Researcher: The starting design is a nanobody aimed at 4a-hydroxytetrahydrobiopterin dehydratase from Cytophagia, an enzyme that helps recycle the tetrahydrobiopterin cofactor. The sequence may be one domain of it. Both chains are numbered sequentially.
Target: MMWETKENKLYKKFKFADFTQAIKFINQIAELANLVNHHPSILNNYNVVEIWLCTHDDNNQITAKDHELANMINEIK
Starting nanobody: EVQLVESGGGLVQAGGSLRLSCVASGIGSSLDRMAWYRQPPGNERDWVATIVGGRTIYADSVKGRFTVSRDNAKNTLYLQMNSLEPEDTATYYCWDSKRDIWGQGTLVTVSS

This is the structural model for those sequences.
């Protein structure tokens, strides 16, 4: 599944079997975000997680940092 | 004033191998947080692999074929590319994501 460009942000929606799996995914994202010091916007509703990425320091535009984190998130199992 | 210089690109037949080098220089340079990107002709730049925090993470398209390594004594990052395919044809860039510094790129052409 590819990340979409929405209003100058990278966006992707993930769906899980239950809330526990959604929270586990969010914690894995937090580990990656802290490792690279680049943090997404995260919305969780029960078993659904939505992610937005952009770079605030670069006028809220999509940069290589956003693509890097997006790709790392895709590798979470 | 960190600088990155890529080398090792060239023409190679499909199924072949090539090793790219990225030499980092300048005061404060380090290989702790680096990435490889590639730009196929006429297309956007694509992420290939990242090395950060002792981990190496690969794009699915290259996993199992490409290996990132580093030699801190030589301040050099490597990309070993095996089982090359025509779709791997691109200009390859190394990126110091911590400092937002790119190299000039090295062209890899994979012929059928």
């Amino acid at each position: 599944m590819m990340w979409e460009t929405k209003e100058n942000k990278l966006y992707k929606k993930f769906k899980f079997a239950d809330f526990t799996q959604a929270i586990k995914f969010i914690n894995q994202i937090a580990e990656l975000a802290n490792l690279v010091n680049h943090h997404p916007s995260i919305l969780n509703n029960y078993n659904v997680v939505e992610i937005w990425l952009c770079t605030h320091d670069d006028n809220n535009q999509i940069t290589a940092k956003d693509h890097e984190l997006a790709n790392m998130i895709n590798e979470i199992k | 004033e960190v600088q990155l210089v890529e080398s090792g690109g060239g023409l190679v037949q499909a199924g072949g191998s090539l090793r790219l080098s990225c030499v980092a220089s300048g005061i404060g340079s380090s290989l702790d947080r680096m990435a490889w990107y590639r730009q196929p002709p006429g297309n956007e730049r694509d992420w290939v692999a990242t090395i950060v925090g002792g981990r190496t993470i690969y794009a699915d398209s290259v996993k199992g074929r490409f290996t990132v390594s580093r030699d801190n004594a030589k301040n050099t990052l490597y990309l070993q590319m095996n089982s090359l395919e025509p779709e791997d044809t691109a200009t390859y860039y190394c990126w110091d994501s911590k400092r937002d510094i790119w190299g000039q790129g090295t062209l890899v052409t994979v012929s059928s």
How does the design sit on the target?

Modeller: In the model, it covers a helical surface of the target. Binder R33, in CDR1, pairs its charge with target E68 and hydrogen-bonds to the backbone of V36. In CDR2, T50 hydrogen-bonds to E68, V52 and R55 touch L35, and I57 rests on M72 and E75. W95, in CDR3, lies over A64, K65 and E68. The framework helps: Y37 bonds to the backbone of A64, W47 meets N71, W102 meets A64, and K63 forms a salt bridge with E75, though D60 brings a like charge near that same E75. The structures and binding effects here are all computed estimates, and only experiments could confirm them.

Researcher: The first trial is V52L+I57L, two oily CDR2 residues exchanged for leucine. What happens?

Modeller: The pair is predicted to destabilize the complex, so the starting design stays the incumbent. V52 had touched the target's L35, and I57 its M72 and E75. The variant has no dependable pose, so its new contacts can't be read. Leucine keeps the oily character, so shape may matter: L52 is longer than valine and may fit poorly.

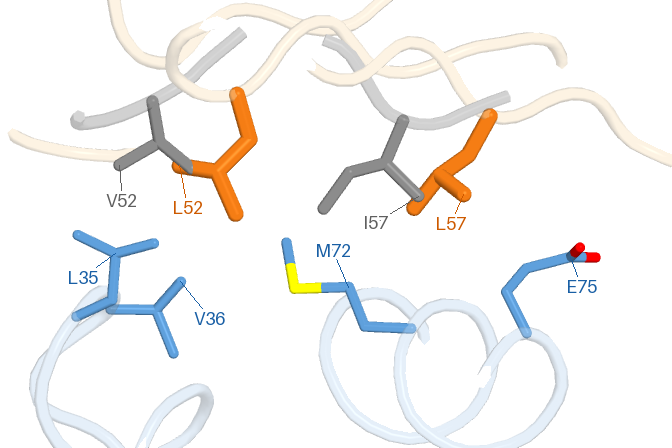
V52L and I57L, with old side chains gray, new ones orange and target L35, V36, M72 and E75 blue. Dashes in these pictures mark polar contacts in a single prediction; the text counts only contacts that most of the models share.

Researcher: Next is R33N+T50E, in CDR1 and CDR2. Both original residues contact E68.

Modeller: This trial is computed to be unfavorable, and neither edit is kept. R33 had offered E68 an opposite charge, and T50 a hydrogen bond. No trustworthy arrangement emerges for N33 and E50. One likely problem is that E50 would put a negative charge where the target already has one.

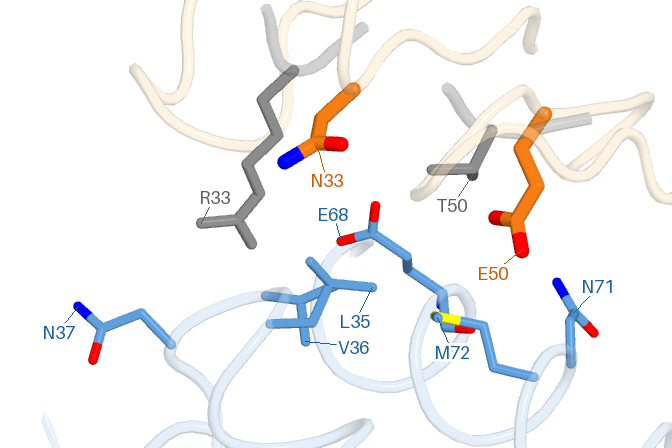
R33N and T50E near target L35, V36, N37, E68, N71 and M72.

Researcher: What about two tryptophans in CDR2, T50W+Y58W?

Modeller: The predicted effect is close to neutral, and the incumbent stands. The binder adopts a different pose. W50 gives up the bond to E68 and lies against the target's L32, M72 and I76, while W58 loses Y58's slight touch on E75. The new oily contact may roughly offset the lost polar one.

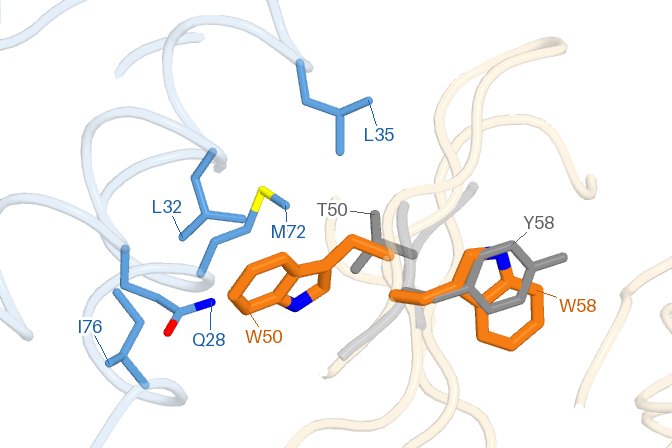
T50W and Y58W, with the old binder laid onto the new pose, near target Q28, L32, L35, M72 and I76.

Researcher: The next trial is R33H+G54D, in CDR1 and CDR2. How does it fare?

Modeller: It is predicted to stabilize the complex, and both edits carry forward. H33 gives up arginine's bond to the V36 backbone and its salt bridge, but still touches V36 and E68 and hydrogen-bonds to E68. Its ring can probably serve both the oily and the polar neighbor. Neither G54 nor D54 has a steady target contact, so D54's share is unclear.

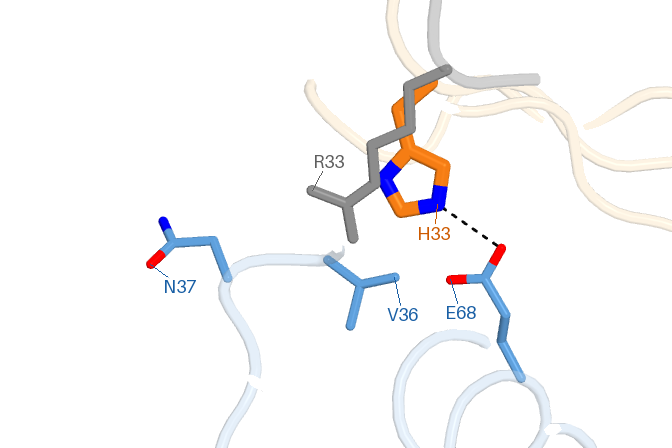
R33H near target V36, N37 and E68.

Researcher: V52M+R55Q alters the two CDR2 residues that meet L35. What is the outcome?

Modeller: The pair is computed to be strongly unfavorable, so V52 and R55 remain. The model no longer commits to a pose, which leaves the contacts of M52 and Q55 unknown. Methionine, like the leucine tried earlier at 52, is longer than valine, and the extra length may not suit the space by L35.

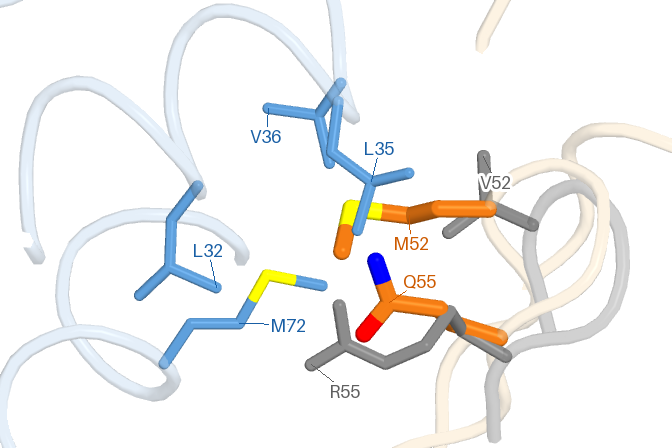
V52M and R55Q, laid onto the earlier design's pose, near target L32, L35, V36 and M72.

Researcher: H33K+T50R puts two positive side chains near E68. Does that help?

Modeller: No, it is predicted to destabilize the complex severely, and the incumbent is unchanged. It has H33 touching V36 and E68, and T50 bonded to E68 and resting on M72 as well. With the new pair, the placement is unreliable. Opposite charge should suit E68, so charge alone doesn't explain this result, and the contacts offer no other answer.

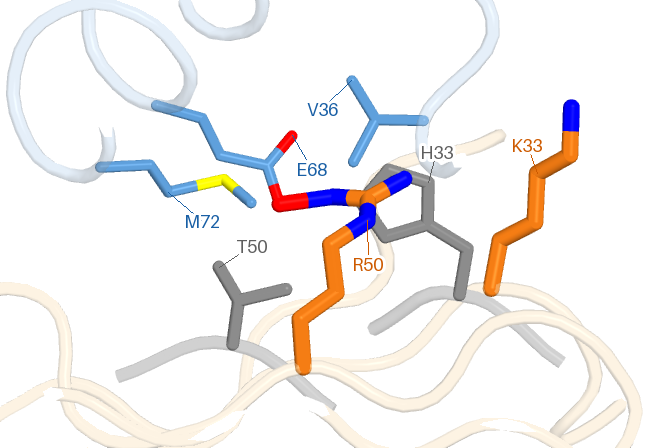
H33K and T50R near target V36, E68 and M72.

Researcher: T50L+A59S makes one CDR2 position oily and another slightly polar. What then?

Modeller: A large loss is predicted, and both edits are dropped. T50's bond to E68 is the clearest thing at stake, since leucine's side chain cannot form one. A59 only grazed E75, so less seems to hang on it. The variant's own pose is too uncertain to read.

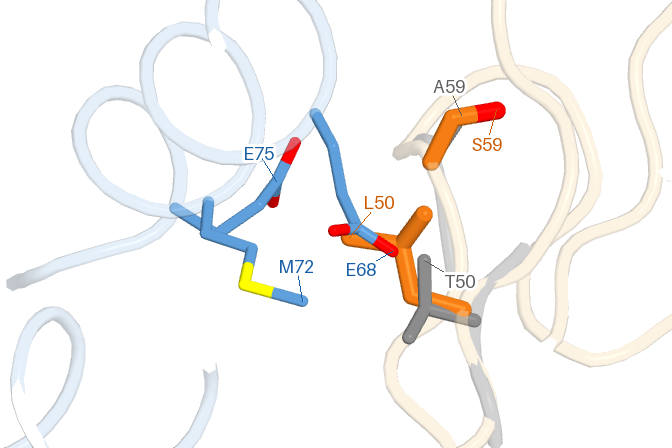
T50L and A59S, laid onto the earlier design's pose, near target E68, M72 and E75.

Researcher: T50Y+W95N changes CDR2 and CDR3 together. How does it come out?

Modeller: This trial is computed to be highly unfavorable, and the incumbent keeps T50 and W95. W95 had covered A64 and K65 on the target; asparagine is far smaller and lacks an aromatic face, which may expose that patch. Y50 is much bulkier than threonine. With no settled pose, the blame can't be divided.

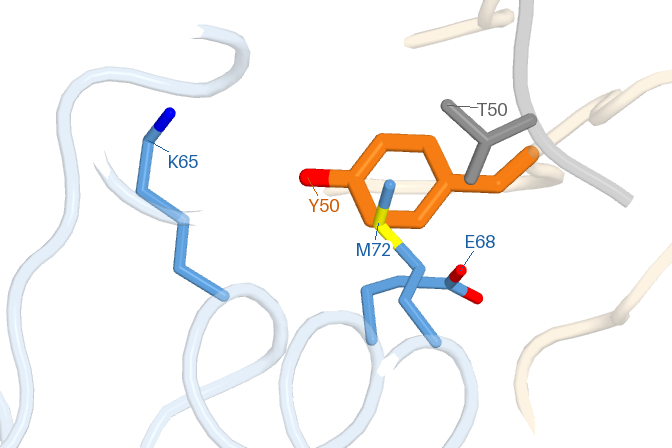
T50Y, with target K65, E68 and M72 in blue.

Researcher: And T50N+R55V, both in CDR2?

Modeller: It is predicted to destabilize the complex strongly, so neither edit survives. N50 could in principle hydrogen-bond to E68, which suggests that polarity alone is not enough at 50. V55 is also much shorter than arginine and may not reach L35. The model gives no firm pose to check either idea.

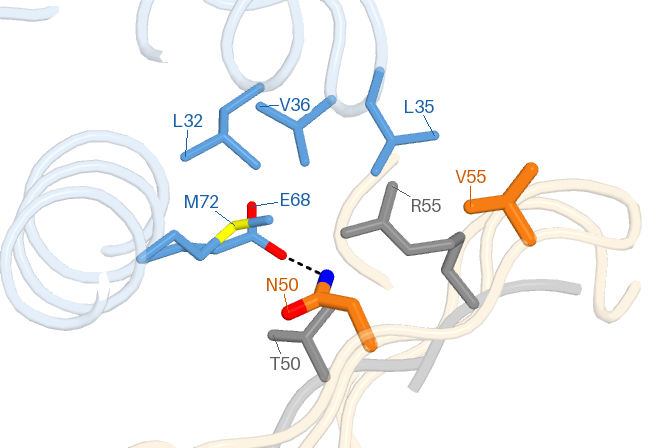
T50N and R55V near target L32, L35, V36, E68 and M72.

Researcher: S29A+S97G trims a side chain in CDR1 and another in CDR3. What is its effect?

Modeller: The pair is computed to be favorable and joins the incumbent. The contacts don't show why. Position 29 has no steady contact before or after, and G97 loses the hydrogen bond that S97's backbone made to K65, keeping only a faint touch. Glycine may let the loop settle differently, but that is a guess.

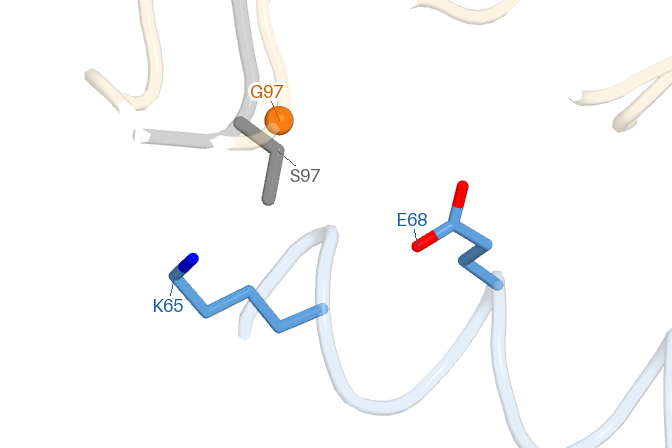
S97G near target K65 and E68.

Researcher: W95F+D100H, both in CDR3, swaps one aromatic for another and replaces an acid. What changes?

Modeller: Almost nothing in predicted strength, so the incumbent stays. The pose shifts, though. F95 keeps E68 but leaves A64 and K65, while H100 now rests on A64. Elsewhere, Y37 trades its bond to the A64 backbone for contact with N71, T50 loses its bond to E68, H33 leaves E68, and D46 moves close to like-charged E75. H100 may make up for part of what the smaller F95 leaves uncovered.

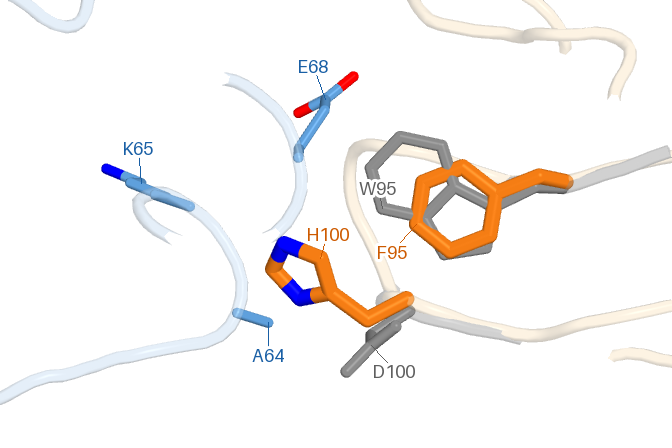
W95F and D100H, with the old binder laid onto the new pose, near target A64, K65 and E68.

Researcher: Next, I57R+K98I places a charge in CDR2 and removes one from CDR3.

Modeller: The complex is predicted to be greatly destabilized, and both edits are rejected. I57 had rested on M72, an oily neighbor that gives arginine's charge little to pair with. K98 had only brushed K65. No reliable pose shows where R57 or I98 would go.

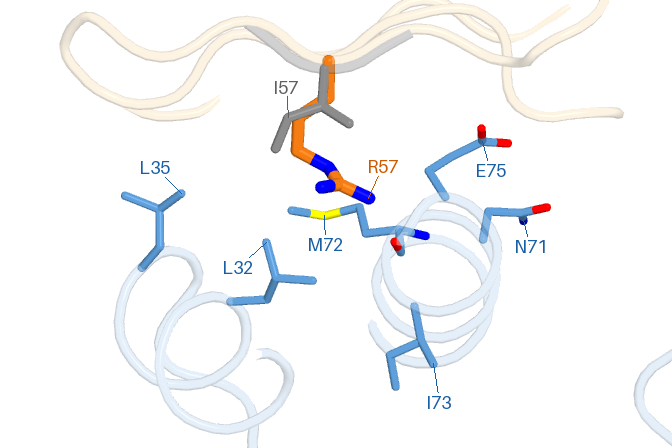
I57R, laid onto the earlier design's pose, near target L32, L35, N71, M72, I73 and E75.

Researcher: H33N+D54G returns position 54 to its starting residue and tries asparagine at 33 again. Does it work this time?

Modeller: It is computed to be far less favorable than the incumbent, which keeps H33 and D54. Asparagine is polar but smaller than histidine and has no ring, so it may not cover V36 and E68 as well. D54 touches nothing steadily, and the variant's pose is undefined, so its part remains open.

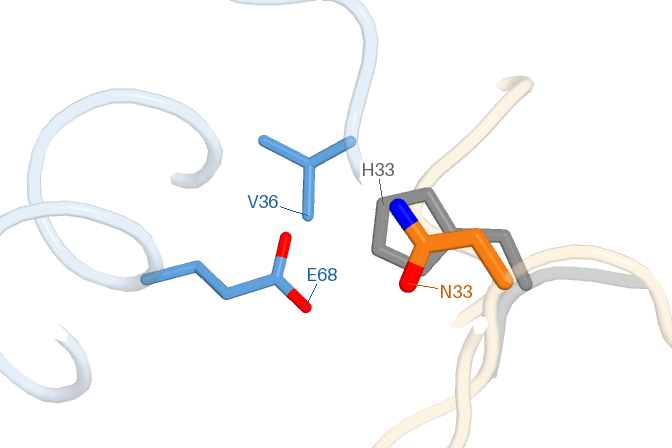
H33N near target V36 and E68.

Researcher: What does I57V+A59H do in CDR2?

Modeller: It is predicted to stabilize the complex, and both edits are carried forward. V57 rests on M72 and also E75, where I57 had only M72. H59 lightly touches N71 and E75, where A59 had just grazed E75. The larger, polar histidine may suit those polar neighbors, though the trial can't separate the two edits.

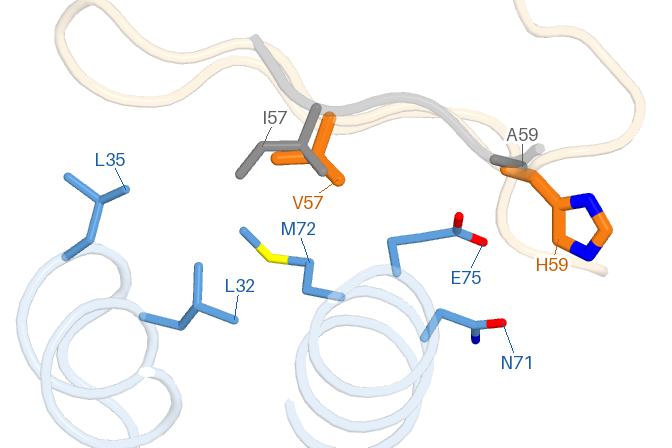
I57V and A59H near target L32, L35, N71, M72 and E75.

Researcher: S30T+H59A then takes position 59 back to alanine and adds a CDR1 edit. What is the verdict?

Modeller: The trial is computed to be unfavorable, so S30 and H59 stay. A59 loses the light touch on N71 and only grazes E75. That fits a modest role for H59, but doesn't prove one. Position 30 has no steady contact with either residue.

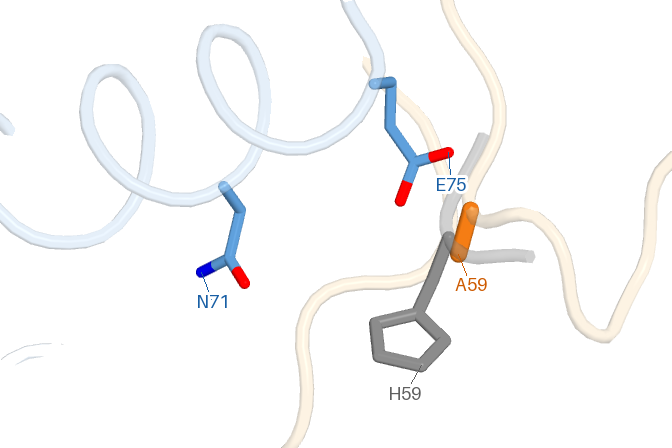
H59A near target N71 and E75.

Researcher: W95T+D100E works on CDR3 again. What is the result?

Modeller: A severe loss is predicted, and the incumbent is kept. T95 and E100 both end without steady target contact, whereas W95 had covered A64, K65 and E68. The pose shifts: R99 gains a salt bridge with E68, V57 reaches N71, and Y58's backbone bonds to N71, but H33 loses E68 and Y37 loses the A64 backbone. Threonine is probably too small to replace tryptophan's cover.

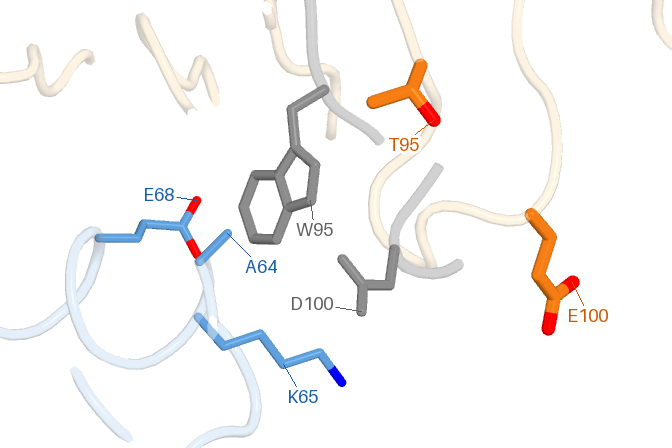
W95T and D100E near target A64, K65 and E68.

Researcher: And A35R+D100N, in CDR1 and CDR3?

Modeller: This pair is predicted to destabilize the complex heavily, and neither edit is adopted. A35 is small and barely meets E68. Arginine's charge would suit that glutamate, so its bulk is the likelier trouble. D100 had only brushed K65. The variant's pose can't be trusted, so its contacts are unknown.

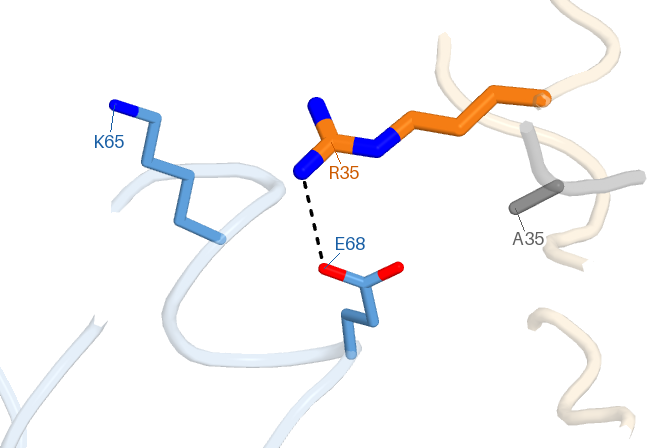
A35R near target K65 and E68.

Researcher: S30T+V57W retries threonine at 30 and puts a large aromatic at 57. How does it do?

Modeller: It is computed to be favorable, and both edits enter the incumbent. W57 leaves E75 but spreads over the target's L32, L35 and M72. W47 and T50 lose contact with M72, and R55 with L35, so W57 seems to take over part of that oily surface. T30 still has no steady contact, so its share is unknown.

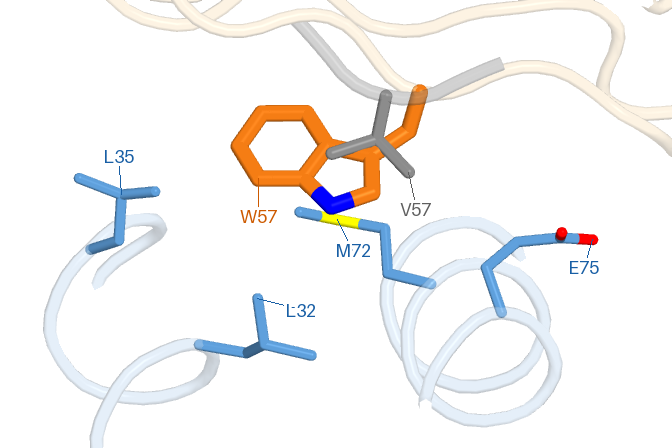
V57W near target L32, L35, M72 and E75.

Researcher: Which design is the overall best?

Modeller: The incumbent after S30T+V57W, predicted to bind far more strongly than the starting design, with a confidently modelled interface.
Final design: EVQLVESGGGLVQAGGSLRLSCVASGIGATLDHMAWYRQPPGNERDWVATIVGDRTWYHDSVKGRFTVSRDNAKNTLYLQMNSLEPEDTATYYCWDGKRDIWGQGTLVTVSS

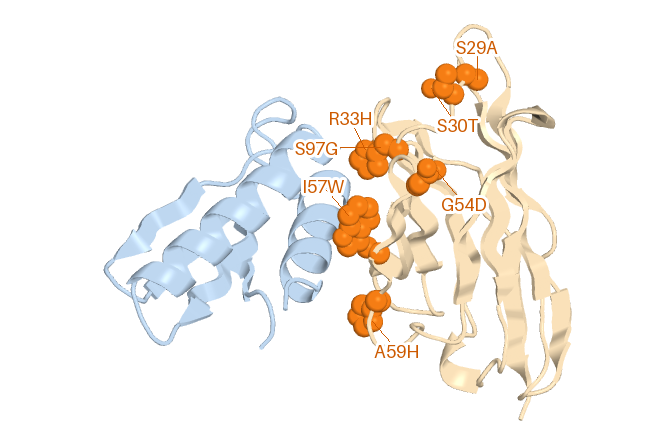
The whole final complex, with the target pale blue, the binder pale orange and the side chains that differ from the start as orange spheres.

Researcher: So what does this target want from a binder?

Modeller: The predictions favor a polar center beside an oily patch. Around the target's E68, they favor H33 and T50. Asparagine and lysine at 33 fare worse, and no replacement at 50 improves on threonine; only tryptophan comes out even, in another pose. Every edit was tried in company, so these lessons are tentative.

Over L32, L35 and M72, a broad aromatic at 57 looks best, while arginine or leucine there belongs to losing pairs. V52 should stay compact, since both longer replacements sit in losing pairs. Over A64 and K65, position 95 seems to need a large aromatic: asparagine and threonine accompany severe losses, and phenylalanine merely holds even. Histidine at 59 appears useful near N71 and E75.

Y37, W102 and the K63 salt bridge with E75 also support the modelled interface, though none was varied. What to avoid is a negative charge facing E68 or E75, a charge over the oily patch, and bulk at 35. The benefits that came with A29, T30, D54 and G97 remain unexplained by contacts.